The target is the sulfurtransferase complex subunit TusC, from Pseudomonadota.

Target sequence: MQRKKILFVFRRAPFDGNRPSELLDAAMMAAAFGQEVELAFLDDGVFLFSADPQTMKGQFDELGDSDIDHIWVERDSLVERRLTLPAGPLPLDLLDRSELTRIIAGADAVVSG

Starting binder sequence: MFISVKDFLLELATEMIREYLDFAKSPDDDDREENEEKLERMRDLLAKAAKRLIRIIKSEDNQ

In silico complex, binder last:
């Protein structure tokens, strides 16, 4: 099986059902199967870092144990919402829009919910 | 290329089935225990992917 670079893009807050949870689970399954997996959080997706731990059901803890190559967060999305990155073990990298555009263009597949 | 979660899981499951069958036909004879563990892990991943696909397909049918 050829290894592909797959970018999972999180644009929705947890308010709108299970879509962010399903997307994150799919990302972790792809990583477990040996794919090159990266995540990107932008727009309302940045609210996921502020979600009640019960709402995300511990998936961010599980994410820390996954073979995810990079977790990107769009800086403008945080600034516009007056949010900061949470303290924690996840290696989050801030990007501006132009950098994120290059990341998207470089992926073999882009999956978003 | 942009794809839906459903299409992604379909593609992933298809590739996982192919790899499972290929490995089951030609295991490494020098390490039976490791081969059995790998097969079990691959089956577990396939089962999880199938459950997600079924859930997504049912959600789309209700629209």
């Amino acid at each position: 099986m050829q290894r592909k670079k797959i970018l999972f893009v999180f644009r929705r807050a947890p308010f709108d059902g299970n879509r962010p949870s399903e997307l994150l689970d799919a990302a972790m399954m792809a990583a477990a199967f040996g794919q090159e997996v990266e995540l990107a959080f932008l727009d309302d997706g940045v609210f996921l870092f502020s979600a009640d731990p019960q709402t995300m059901k511990g998936q961010f803890d599980e994410l820390g144990d996954s073979d995810i190559d990079h977790i990107w967060v769009e800086r403008d999305s945080l600034v516009e919402r007056r949010l900061t990155l949470p303290a924690g073990p996840l290696p989050l990298d801030l990007l501006d829009r132009s950098e994120l555009t290059r990341i998207i263009a470089g992926a073999d597949a882009v999956v978003s919910g | 290329m942009f794809i839906s979660v459903k299409d992604f899981l379909l593609e992933l499951a298809t590739e996982m089935i192919r790899e499972y069958l290929d490995f089951a036909k030609s295991p490494d004879d020098d390490d039976r225990e490791e081969n059995e563990e790998k097969l079990e892990r691959m089956r577990d991943l396939l089962a999880k992917a199938a459950k997600r696909l079924i859930r997504i397909i049912k959600s789309e049918d209700n629209q």

Every structure here is a computed model of binder and target, and every binding outcome is a prediction drawn from those models.

## Tryptophan at position 12

Would you expect L12→W in the binder to destabilise the complex? Yes, the complex is likely destabilised. L12, in the first helix, rests against the target's F33, and with tryptophan the model cannot place the binder reliably. The large ring may not fit, though that is only an inference. The starting design remains the template, the best so far and the base for the next candidate.

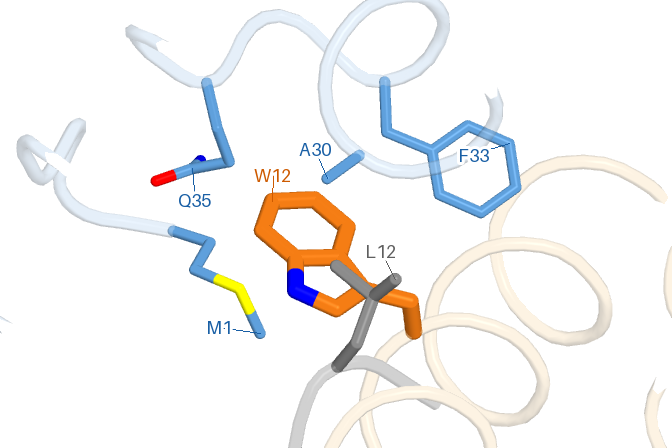
L12→W, with the old side chain in gray, the new one in orange, and target residues M1, A30, F33 and Q35 in blue. In every panel, a dashed line is a polar contact in that particular model; a bond that most other predictions lack is treated as absent in the text.

## Positions 2 and 12

Does F2→M + L12→V weaken or strengthen the binder's grip? It is predicted to weaken it. F2, on the binder's strand, lies against target V110, while L12 meets target F33. The new side chains are greasy but smaller, so they may fill less space. With no dependable pose, the blame cannot be divided, and the template stays.

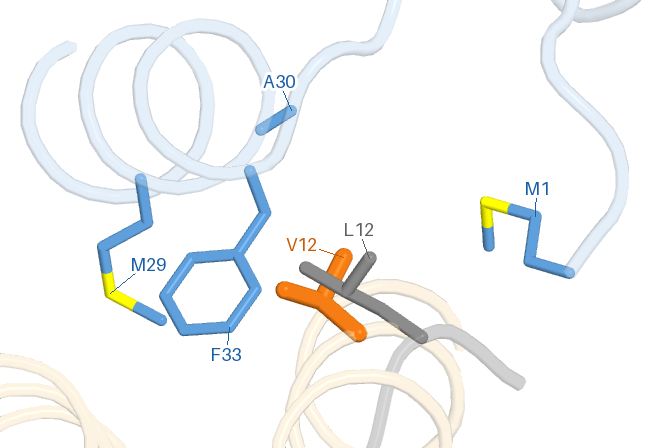
L12→V beside target M1, M29, A30 and F33.

## Tyrosine at position 3

Does I3→Y cost us anything in binding? No, predicted binding improves, and this becomes the template. I3 touches target V111 and forms a backbone hydrogen bond with V110. Tyrosine keeps those contacts, reaches target A109 and adds a backbone bond to S112. Binder M1 also gains a backbone bond to target D108, while binder V5 and E15 pick up target L23 and F33. The broad ring may help the strand settle along the target's own.

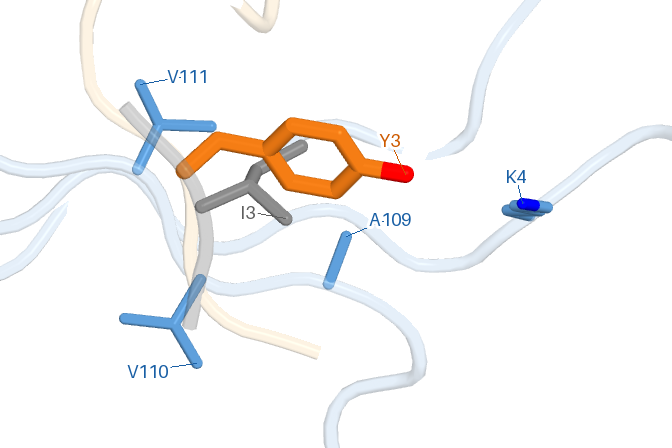
I3→Y among target K4, A109, V110 and V111.

## Positions 2 and 59

F2→Y + S59→R: keep or toss? Keep, as predicted binding improves greatly and this becomes the template. Tyrosine covers target V110 much as phenylalanine did. In the second helix, S59 had no lasting contact, whereas arginine forms a salt bridge with target E22, despite the positive target R19 nearby. Binder R52 now touches E22 too. The bridge is the likelier source of the gain, but the mutations arrive together.

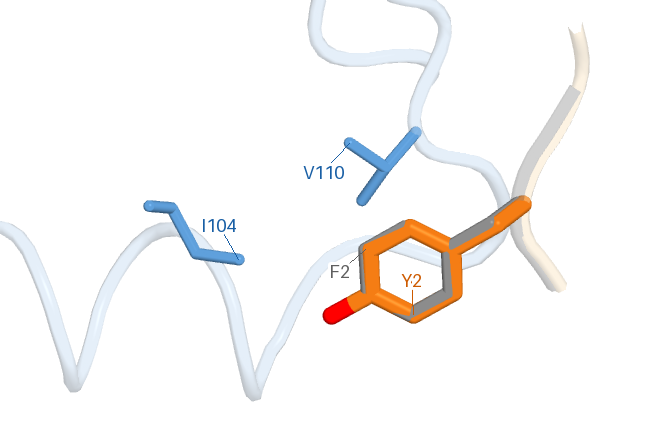
F2→Y beside target I104 and V110.

## Serine at position 1

Is M1→S likely to destabilise the complex? No, stability likely stays about the same, and the template stands. Methionine and serine both hydrogen-bond to target D108 and V110 through the backbone, which probably explains why the side chain matters so little.

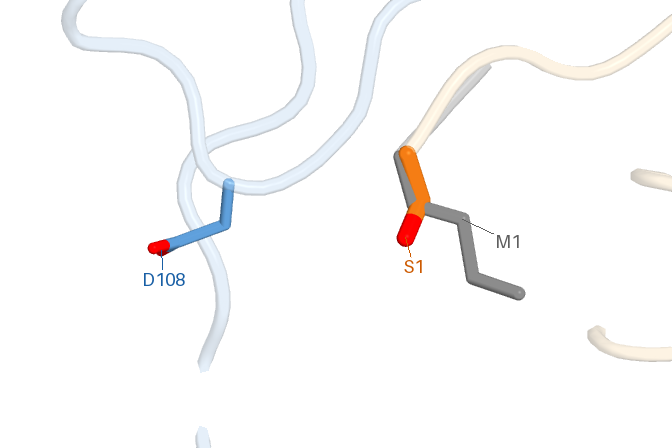
M1→S near target D108.

## Positions 45 and 59

Does L45→I + R59→D loosen or tighten the grip? It loosens it sharply in the prediction, so we keep the template. L45, in the second helix, nestles against target M29, A32 and F33, and isoleucine loses F33. Aspartate reverses the charge at 59, pairing with target R19 but facing the like charge of E22. Either mutation could be responsible, and neither the new bridge nor an added contact between binder E19 and target M1 compensates.

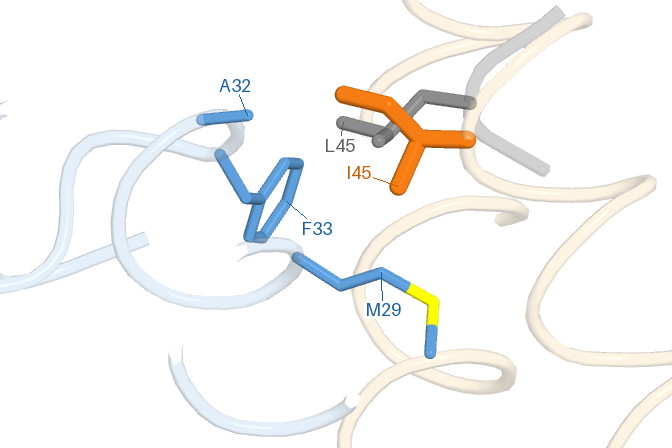
L45→I against target M29, A32 and F33.

## Positions 19 and 45

Is there a binding cost to E19→Q + L45→E? Yes, a large predicted one, and the template stays. Glutamine touches target F33 just as E19 did. Glutamate at 45, however, gives up target M29 and F33 and only grazes A32. A charge suits this greasy patch poorly, making L45→E the stronger suspect.

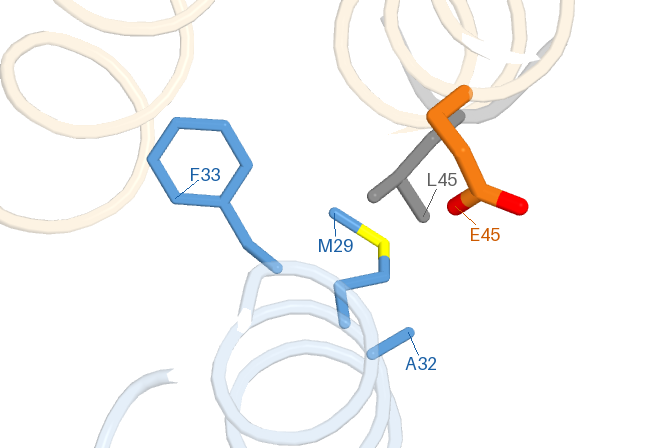
L45→E facing target M29, A32 and F33.

## Positions 8 and 45

Should we keep or toss F8→N + L45→E? Toss it, because predicted binding is far worse. The binder's F8 sits in a hydrophobic pocket formed by the target's I6, F8, A30 and V111, and L45 covers the patch around target F33. Polar replacements probably undermine both sites, although the model finds no convincing pose in which to check.

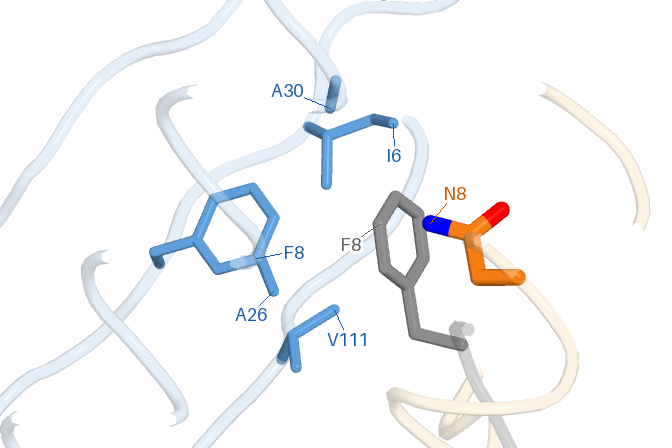
F8→N beside target I6, F8, A26, A30 and V111.

## Positions 1 and 2

Would you expect M1→H + Y2→F to destabilise the complex? No, predicted stability is about level, so the template is unchanged. Histidine keeps the backbone bond to target V110 but loses the one to D108, and phenylalanine covers V110 as tyrosine does. The hydroxyl at position 2 seems dispensable, which points toward R59 as the source of the earlier gain.

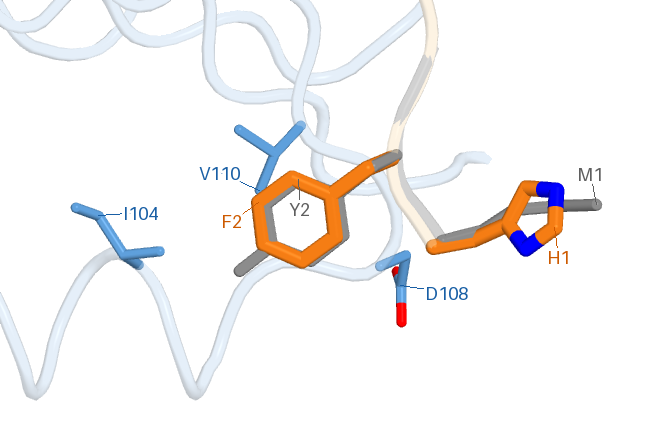
M1→H + Y2→F near target I104, D108 and V110.

## Positions 9 and 19

What does L9→M + E19→K do to the grip? It is predicted to weaken it, and we stay with the template. L9 touches target A26, and methionine extends to M29 as well, while lysine keeps position 19 against target F33. Meanwhile binder L45 loses M29, and binder R52 loses target E22. Methionine may crowd the second helix, but the charge reversal could also contribute.

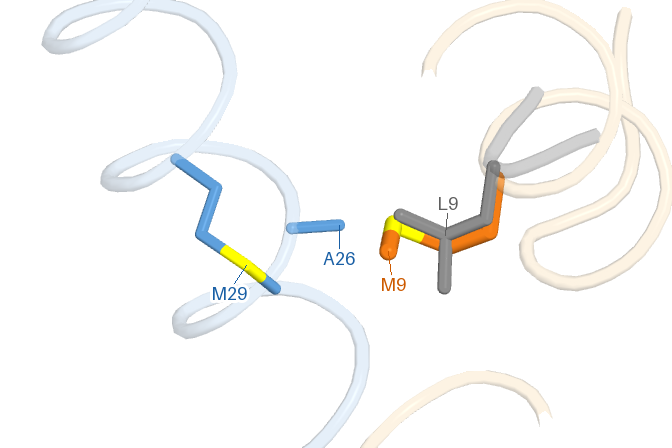
L9→M beside target A26 and M29.

## Alanine at position 11

Does E11→A cost any binding? No, predicted binding holds about steady, and the template stays. E11 only brushes the target's M1, and alanine makes no lasting contact, so there seems to be little to lose in this template.

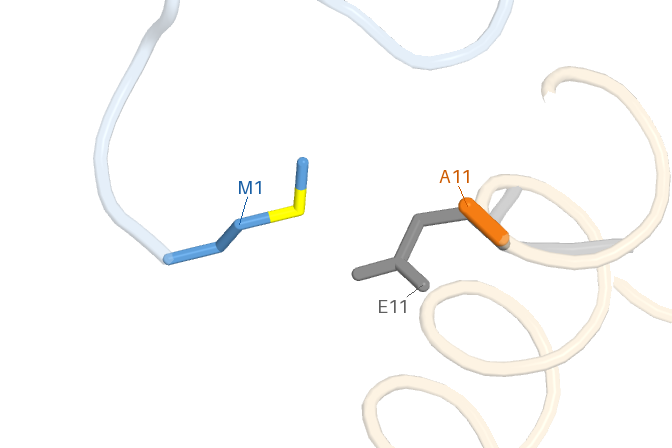
E11→A near target M1.

## Positions 16 and 45

Is M16→F + L45→G one to keep or toss? Toss, since predicted binding falls steeply. M16 and L45 both meet target F33, from different helices. Glycine removes the leucine side chain and tends to destabilise helices, while phenylalanine puts a rigid ring in place of a flexible chain. The pose is too uncertain to show which matters more.

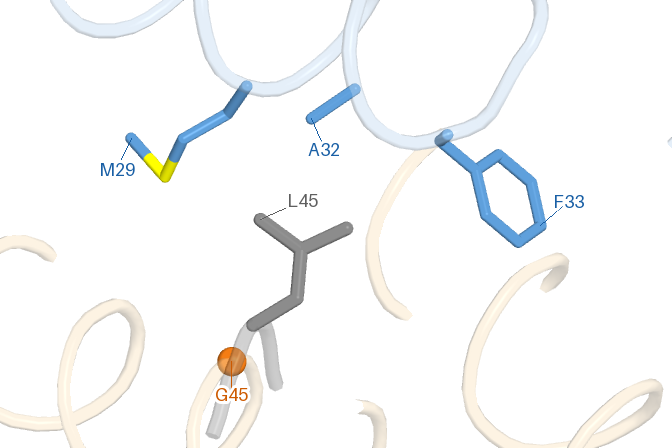
L45→G, with the variant laid onto the earlier design's pose beside target M29, A32 and F33.

## Positions 1 and 19

Should M1→S + E19→Y destabilise the complex? No, stability is likely about the same, and the template stands. Serine again preserves the backbone bonds to target D108 and V110. Tyrosine keeps glutamate's contact with target F33 and adds the target's M1, but binder E15 loses its packing against that methionine. The exchange may simply even out.

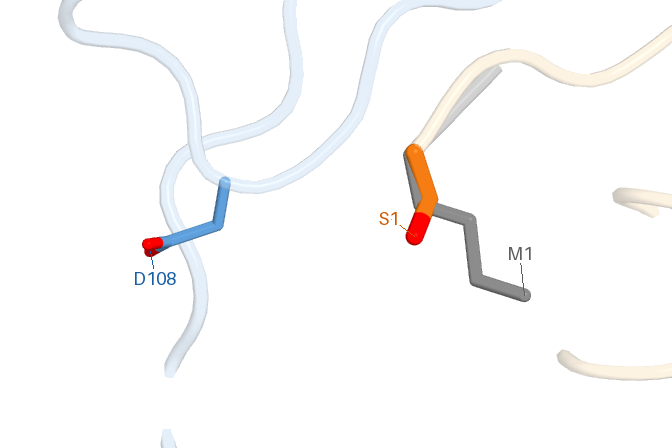
M1→S beside target D108.

## Positions 15 and 59

Does E15→D + R59→L weaken or strengthen the grip? The prediction is a much weaker grip, so the template stays. The shorter aspartate still touches target M1 and F33 but loses the hydrogen bond to that methionine's backbone. Leucine cannot form the salt bridge with target E22, and binder R52 and I56 lose their hold on E22 as well. The bridge may be what secures this end of the helix.

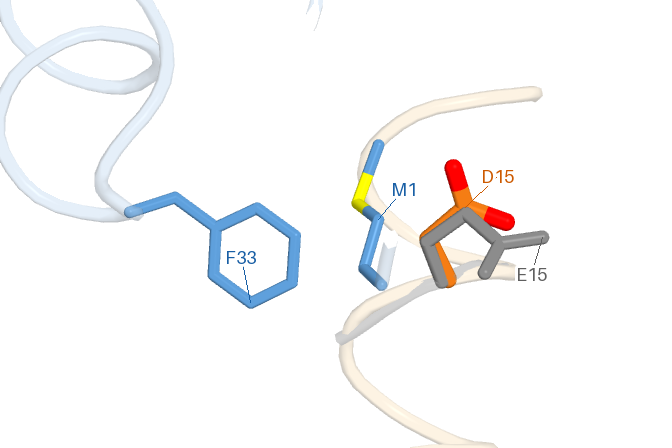
E15→D beside target M1 and F33.

## Positions 8 and 15

Do we pay for F8→Y + E15→D in binding? No, binding is predicted to improve, and this is the new template. Tyrosine fills the same pocket of target I6, F8, A30 and V111. Aspartate lets go of the target's M1 but keeps F33, and binder E11 gains a salt bridge with target K4. That bridge may help, though neither mutation can be credited alone. Since D15 is tolerated here, R59→L looks the likelier cause of the previous loss.

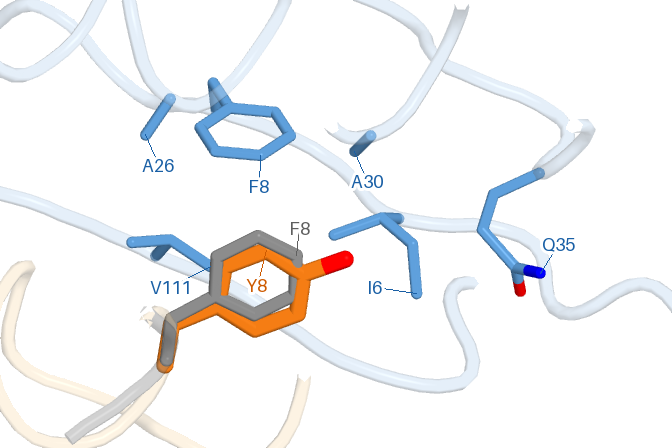
F8→Y among target I6, F8, A26, A30, Q35 and V111.

## Positions 5 and 19

V5→T + E19→Y: worth keeping? No, predicted binding worsens. V5, in the first helix, touches target L23, whereas the similarly sized but polar threonine contacts E22 instead. Tyrosine at 19 meets target M1 and F33 just as glutamate does. It was also tolerated in an earlier candidate, so the lost hydrophobic contact at position 5 is the more plausible cause.

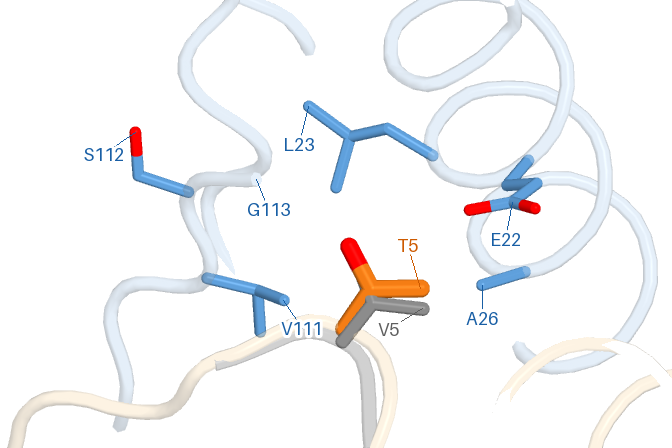
V5→T near target E22, L23, A26, V111, S112 and G113.

## Methionine at position 49

Would you expect A49→M to destabilise the complex? Yes, it is likely destabilised severely, and the template stays. Alanine, in the second helix, only skims target M29, and methionine does no more. Binder L9 gains M29, but L12 loses it, Y3 loses target V111, and the bridge from E11 to target K4 breaks. Such scattered changes suggest that the extra bulk shifts how the binder sits.

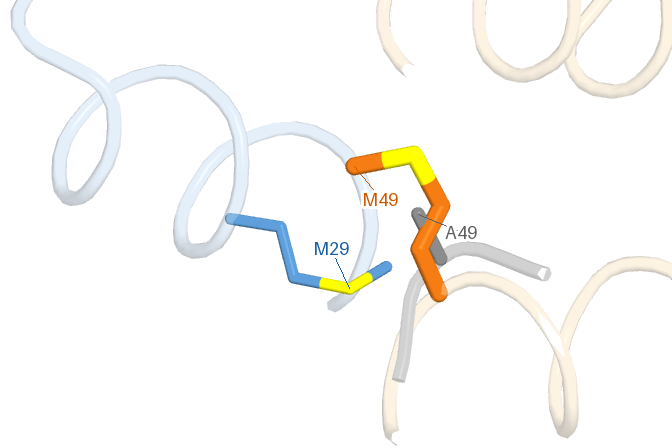
A49→M beside target M29.

## Positions 41 and 49

Does R41→H + A49→M leave the grip weaker or stronger? Much weaker in the prediction, so the template is retained. Neither arginine nor histidine at 41 holds a lasting contact with the target. Methionine now presses against target M29, but binder L12 and L45 lose that residue and D15 loses target F33. A49→M does comparable predicted harm alone, so it is probably enough to explain the result.

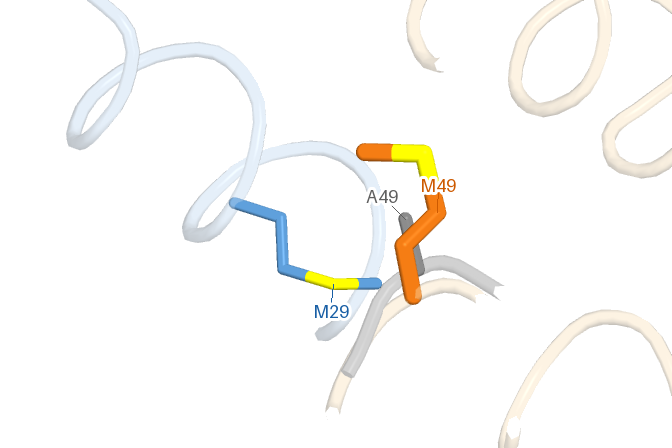
A49→M next to target M29.

## Positions 1 and 56

Does M1→V + I56→K cost us any binding? Yes, the predicted loss is large, and the template stays. Valine drops the backbone bond to target D108, as histidine did with little effect. I56 rests against target E22, and lysine turns that contact into a salt bridge while bringing positive charge near target R19. Binder E11 loses its bridge to target K4, and binder L45 loses target M29. Lysine may overcrowd an already positive area, but the contacts do not settle the cause.

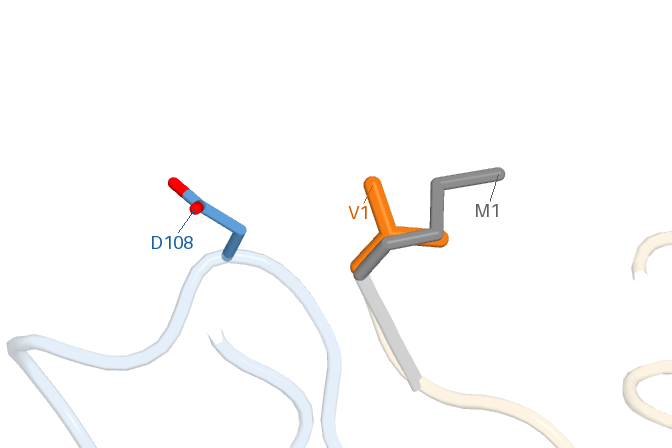
M1→V near target D108.

## What TusC wants from a binder

The best design carries F2→Y + I3→Y + F8→Y + E15→D + S59→R. It is predicted to bind far better than the starting design, with a confidently modelled interface.

Final binder sequence: MYYSVKDYLLELATDMIREYLDFAKSPDDDDREENEEKLERMRDLLAKAAKRLIRIIKREDNQ

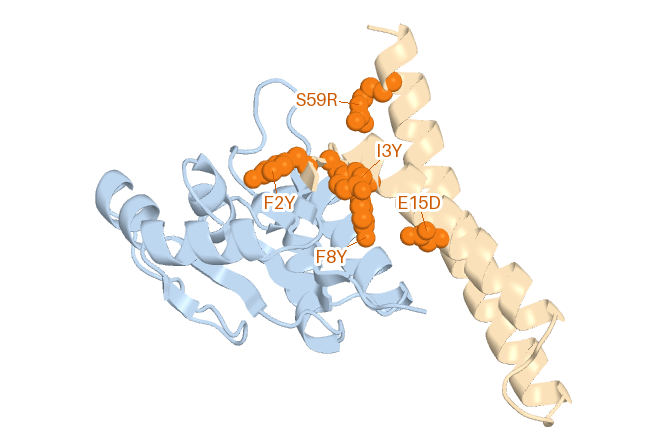
The final complex, with the target in pale blue, the binder in pale orange and the side chains that differ from the start as orange spheres.

The predictions favor a binder strand that pairs backbone to backbone with the target between D108 and S112. Tyrosine at binder position 3 has the clearest support, since it improves predicted binding on its own. Position 2 appears to accept either tyrosine or phenylalanine, and position 1 tolerates serine or histidine.

On the helices, the models favor an aromatic ring at binder position 8 for the pocket of target I6, F8, A30 and V111, and valine at 5 against target L23. Leucines at 12 and 45 suit the patch around target M29 and F33, where binder M16 also sits, and every candidate that replaces either leucine fares worse. Position 49 is best left small, while position 19 seems more forgiving.

For charge, the predictions favor arginine at binder position 59 paired with target E22, with I56 alongside and R52 bridging to target D25. The shorter D15 and the bridge from binder E11 to target K4 accompany a gain, though their separate roles are unresolved. They argue against polar residues at the greasy sites, extra bulk at 12 or 49, and giving up the positive charge at 59. An added contact or salt bridge is no guarantee either, as several candidates gain one and still lose predicted binding.